A phenylalanine in a loop of the target, a DUF968 domain-containing protein from Pseudomonadota, marks the binding site. It shares the site with a tyrosine from an early helix and with the leucines, asparagines and acidic residues of the C-terminal helix.

Target sequence: MAKKATKAESAYMGRVKRMDCICCYLLGRRQTSVTDVHHIRTGQGGAQRAGNFLVLPLCHDDCHQGPNGVHGEKTYLRILKMTELDLLNATLERLNG

Starting design, a 68-residue minibinder: SRRERLKERVDAALAQLRELARGNPELGIYFQALSEAMALFGRFATRERGIDAYERFYDSYRRFIASQ

A model of the two together, with the target as the first chain:
Amino acid sequence: MAKKATKAESAYMGRVKRMDCICCYLLGRRQTSVTDVHHIRTGQGGAQRAGNFLVLPLCHDDCHQGPNGVHGEKTYLRILKMTELDLLNATLERLNG
Amino acid sequence: SRRERLKERVDAALAQLRELARGNPELGIYFQALSEAMALFGRFATRERGIDAYERFYDSYRRFIASQ
């Protein structure tokens, strides 16, 4: 179902893939798994996901997948008191910085 | 309205970044990401909390542009 990413989209997602997990960074916790590129679910219908620029760097085992991740209990989002939109803002700020 | 004034400021900021990106291809990629993010923030800026998030994003972007 995924459309082929454009060159610009692939380059951007590649940059996000190389970032530290944004949740681990904000929490000050040690990241112990590789960063995934997570397409945000906010504002998307059914089986759709956001475009390739609306992505977050989340570690695979904890913040992205796993029981406490965004697809599970969203534990780290609740601790941070942040939404996906807040994390997207933080991601973009770090890319600037 | 607060939302409308903020959207006007966001649109102006995006236009400014587009001009900077003409001279810097790396900013062109970043412009596309910011443009999509701002559109998403605008869609969710219907209540006070959403408008606050939209404004925080705009403020971060203003600081970025000022540093260029």

The binder's helix 2 lies across target Y12, F53, L85 and L92, while its helix 3 faces target D86, N89, E93 and N96. All structures and outcomes here are predicted rather than measured, and real binding may differ. Every replacement is in the binder, and each mutant is made from and compared with the best design so far.

F64M replaces a helix 3 phenylalanine that rests against target N96. Predicted binding is about unchanged, and the starting design stays in place. Methionine lies against the same asparagine, which suggests that a flexible nonpolar chain can stand in for the ring.

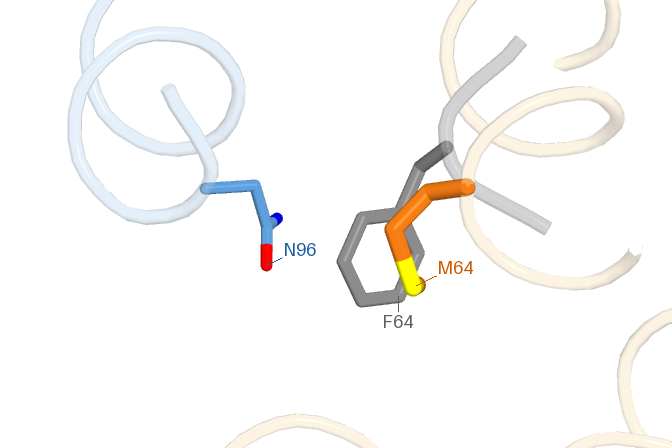
F64M beside target N96, with the old side chain in gray, the new one in orange and the target residue in blue. Here and below, any dashes link polar atoms that lie close in one sampled model; only those that persist from model to model count as bonds in the text.

R56Y changes the helix 3 arginine that forms a salt bridge with target D86. With this replacement, the modelled complex is less stable. The tyrosine cannot be placed with confidence, so its contacts are unknown, but losing the positive charge opposite the aspartate is a plausible cause.

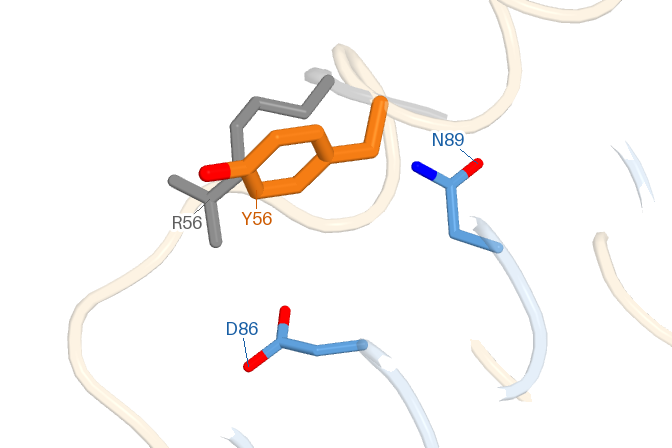
R56Y with target D86 and N89.

Y30M replaces a helix 2 tyrosine that touches target L95 and N96 and hydrogen bonds to both N96 and the backbone of target L92. The predicted verdict is a large gain, and this mutant becomes the best design so far. Methionine gives up those contacts and settles against target Y12. A pliable nonpolar chain on that aromatic ring may suit the space better than a bulky tyrosine, even one with hydrogen bonds.

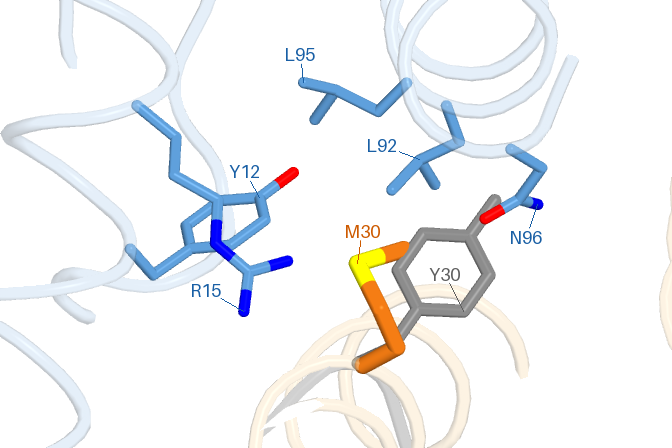
Y30M among target Y12, R15, L92, L95 and N96.

F64Q puts an amide in place of the ring that lies against target N96. Engagement with the target is expected to be impaired. Glutamine keeps the contact and adds a hydrogen bond to the asparagine, but that bond apparently does not repay the loss of nonpolar surface.

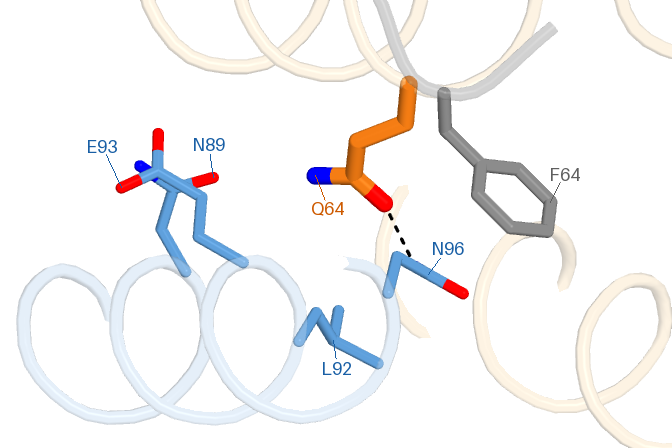
F64Q with target N89, L92, E93 and N96.

M30V exchanges the methionine on target Y12 for a shorter, branched side chain. Predicted binding is greatly weakened, so M30 stays. Valine only grazes target R15 and N96, and binder I29 loses its contact with target A8. Being nonpolar seems insufficient here without the length to reach the target's tyrosine.

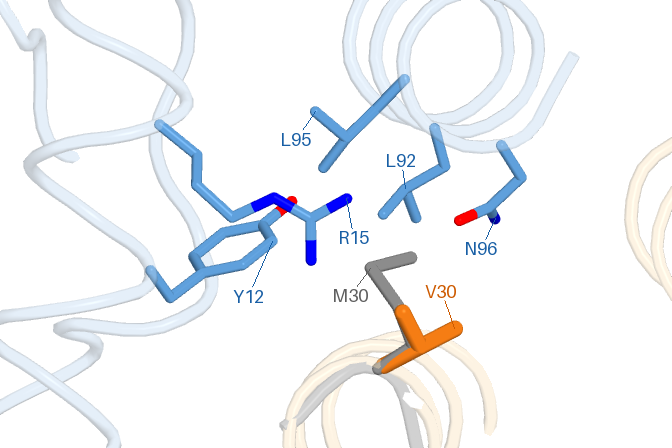
M30V among target Y12, R15, L92, L95 and N96.

F64H swaps the phenylalanine beside target N96 for a smaller, polar ring. The resulting complex is computed to be far less stable. Histidine still meets the asparagine, so the contacts alone do not explain the drop. The cost of shielding its ring nitrogens from water may contribute.

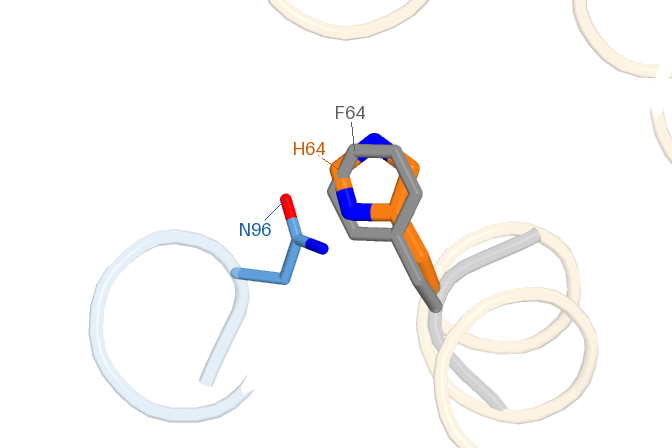
F64H next to target N96.

S60T adds a methyl group to a helix 3 serine that touches target E93 and hydrogen bonds to it. The prediction is a gain, and T60 is carried forward with M30. Threonine stays against E93 but makes its hydrogen bond to target N89, while binder L40 loses touch with target L54. The branched side chain may hold the hydroxyl toward a better partner while adding a little packing surface.

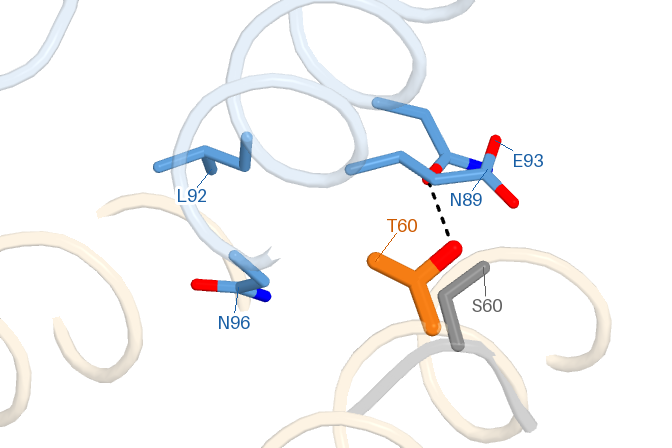
S60T with target N89, L92, E93 and N96.

R43K alters a helix 2 arginine that lies against G43 in a target loop and hydrogen bonds to its backbone. Predicted engagement is roughly preserved, and the replacement is not kept. Lysine retains the hydrogen bond without the packing, and the salt bridge from binder E26 to target R15 disappears. Either basic side chain seems able to serve this backbone.

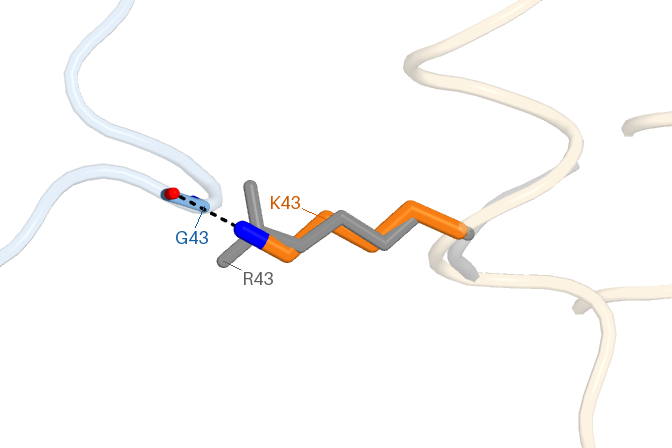
Binder R43K at target G43.

F64Y adds a hydroxyl to the ring resting on target N96. Computed binding is much weaker than in the best design so far. Tyrosine keeps the same contact, which leaves the loss without an evident structural cause. Taken with glutamine and histidine, it suggests that polar groups are unwelcome at this position, even though the target partner is polar.

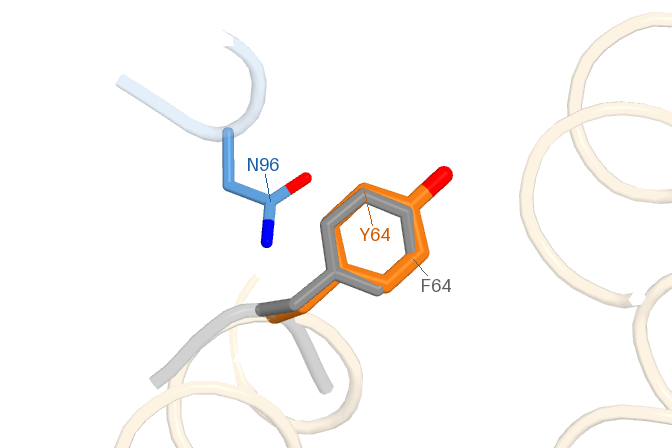
F64Y against target N96.

R63F replaces the helix 3 arginine that pairs with target E93 in a salt bridge. After this change, the modelled complex is far less stable. Phenylalanine finds no lasting contact with the target. Binder T60 gains a hydrogen bond to E93, and binder R43 no longer packs against target G43. The neutral hydrogen bond is probably a poor substitute for the charge pair.

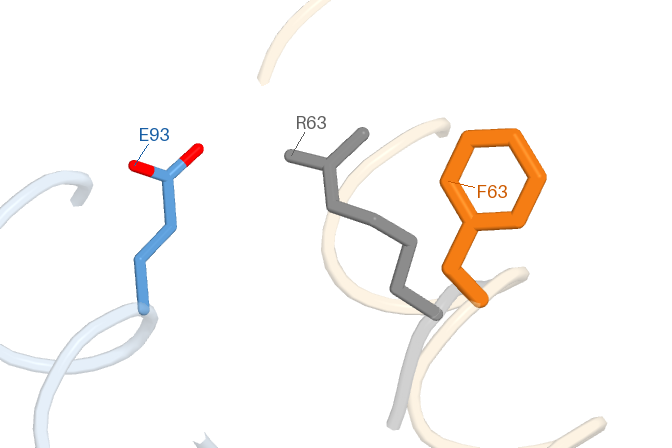
R63F opposite target E93.

F57A removes a helix 3 ring that lies over target N89 and L92. The predicted verdict is about neutral, and F57 is retained. Alanine just brushes N89, and binder R43 loses its packing against target G43. The ring appears to contribute less than its size and contacts would suggest.

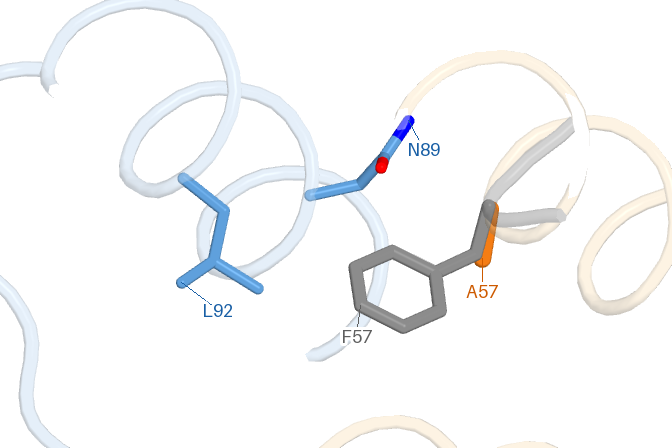
F57A with target N89 and L92.

L34H puts histidine in place of a helix 2 leucine that touches target L92. Engagement is expected to be enhanced, and this mutant, which also carries M30 and T60, becomes the best design so far. Histidine keeps the L92 contact and adds a hydrogen bond to target N96, while binder L40 regains target L54. A ring that can both pack and hydrogen bond probably suits this border between nonpolar and polar surface.

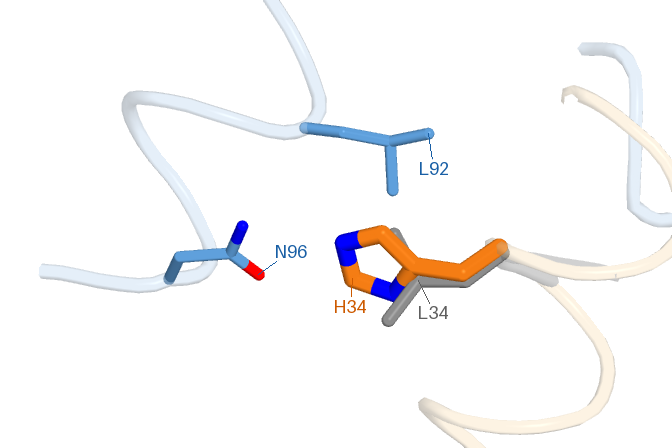
L34H with target L92 and N96.

Q32E introduces a negative charge where a helix 2 glutamine leans on target F53. Predicted binding is essentially unchanged, so Q32 stays. Glutamate meets the same ring, suggesting that the contact depends on the shape the two side chains share more than on charge.

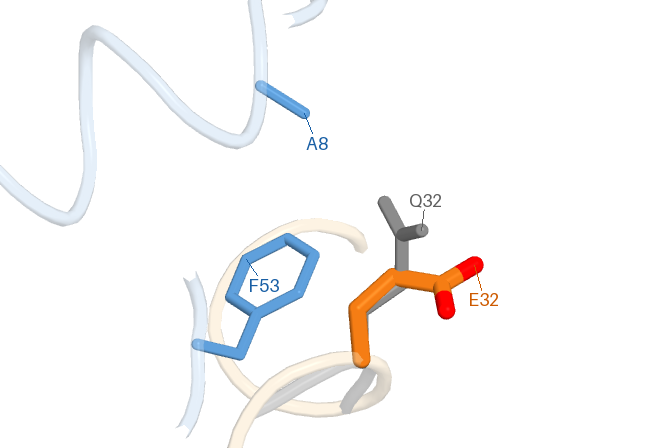
Q32E near target A8 and F53.

F41Y adds a hydroxyl to a helix 2 phenylalanine seated against target L85, L88 and N89. The complex is predicted to be less stable. Tyrosine hydrogen bonds to the target backbone at L85 and N89, but packs only against L85. Accommodating the hydroxyl may shift the ring out of a close nonpolar fit that is worth more than the new bonds.

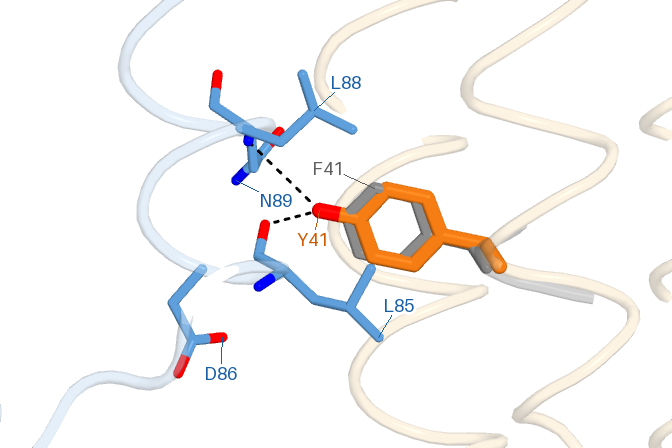
F41Y among target L85, D86, L88 and N89.

A33Y places a large ring where a helix 2 alanine sits against target Y12 and F53. The computed result is a large loss. Tyrosine touches both and also target L92, as binder T60 now does. However, binder H34 loses its hydrogen bond to target N96, binder A37 and F41 part from target L88 and N89 respectively, and binder E36 comes near the like-charged target E9. The extra bulk probably pushes helix 2 out of position.

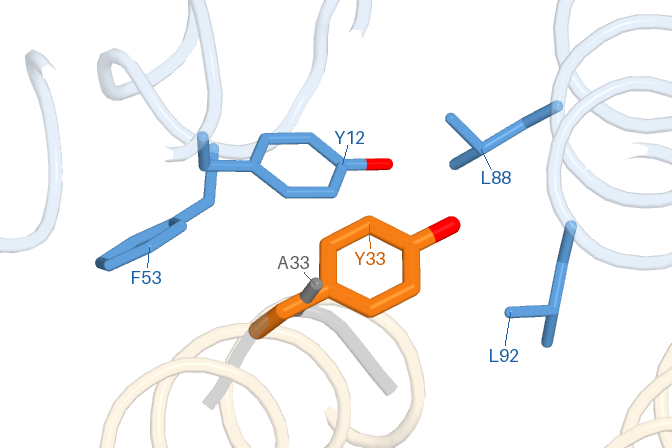
A33Y among target Y12, F53, L88 and L92.

R63H substitutes histidine for the arginine bridged to target E93. Modelled engagement is impaired. Histidine makes no consistent contact with the target, although a salt bridge appears between binder R49 and target D86. Shorter and mostly uncharged, histidine presumably cannot take over the pairing with the glutamate.

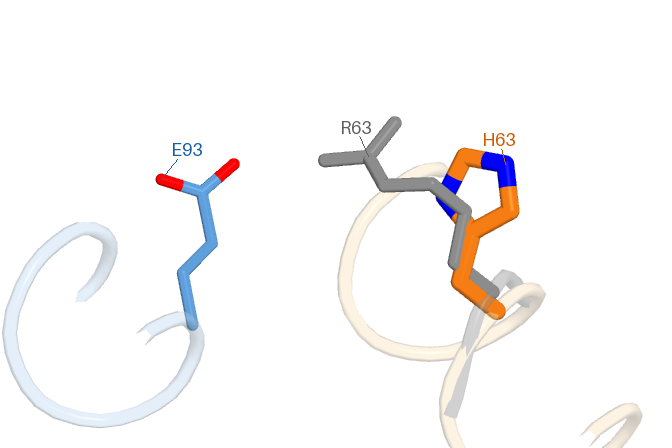
R63H opposite target E93.

A33V adds two methyl groups to the alanine facing target Y12 and F53. Predicted binding is weakened. Valine keeps both contacts and reaches target L92, but binder I29, H34 and A37 lose their packing against target Y12, L92 and L88 respectively. Even a modest increase in size seems to lift the neighboring residues away.

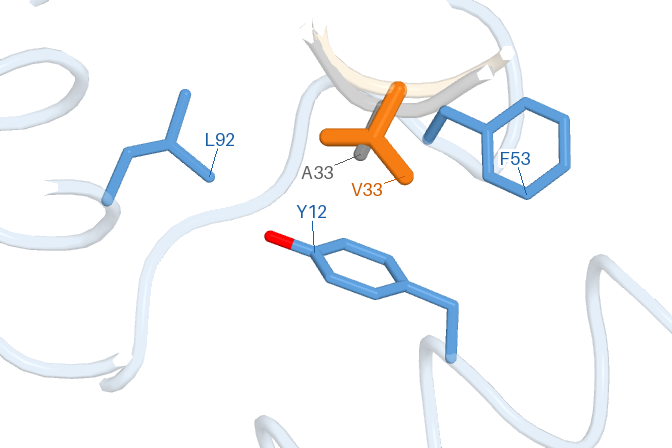
A33V with target Y12, F53 and L92.

A33L sets a longer nonpolar side chain in place of the same alanine on target Y12 and F53. The modelled complex is far less stable. Leucine touches both rings and target L92, while binder M30, H34 and A37 come away from target Y12, L92 and L88 respectively. Binder E36 nears the negative charge of target E9, and binder R49 gains a salt bridge to target D86 and a hydrogen bond to the backbone of target K81. Crowding again seems to outweigh the added contacts.

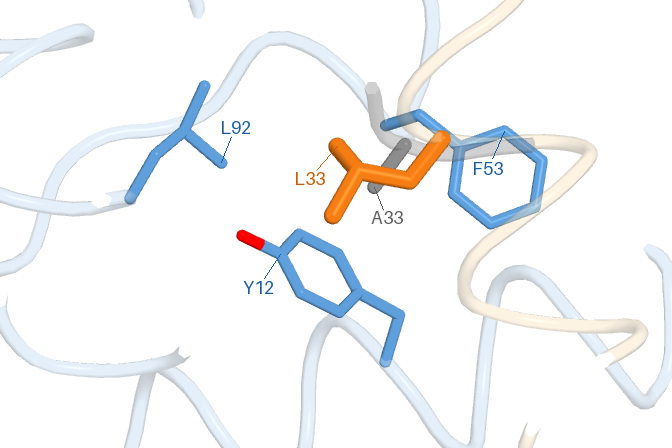
A33L with target Y12, F53 and L92.

The best design overall is Y30M+S60T+L34H. It is predicted to bind far better than the starting design, and its interface is modelled with confidence.

Final sequence: SRRERLKERVDAALAQLRELARGNPELGIMFQAHSEAMALFGRFATRERGIDAYERFYDTYRRFIASQ

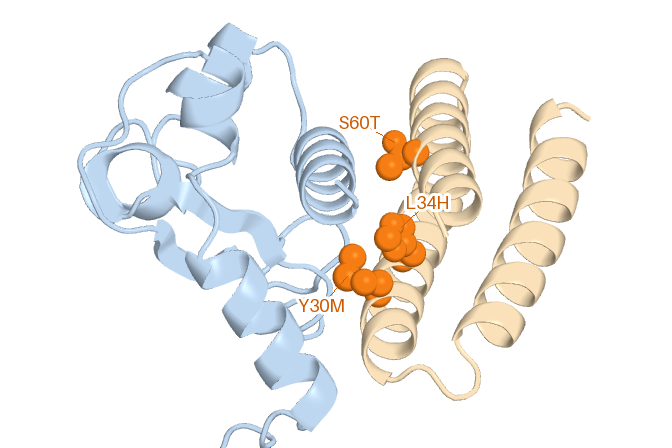
The whole final complex, with the target in pale blue, the binder in pale orange and the side chains that differ from the start as orange spheres.

Against this target, the predictions favor a closely seated helix 2. That means methionine at binder position 30 to reach target Y12, alanine at 33 against target Y12 and F53, histidine at 34 to join target L92 and N96, and phenylalanine at 41 on target L85 and L88. On helix 3 they favor arginines at 56 and 63 for target D86 and E93, threonine at 60 for target N89, and a nonpolar phenylalanine or methionine at 64. Binder positions 32, 43 and 57 tolerate the one replacement tried at each.

The predictions disfavor enlarging binder position 33, placing tyrosine or valine at 30, removing the positive charge at 56 or 63, and adding polar groups at 41 or 64. A new hydrogen bond accompanies a predicted gain only where the side chain also keeps its packing, and even then it is no guarantee.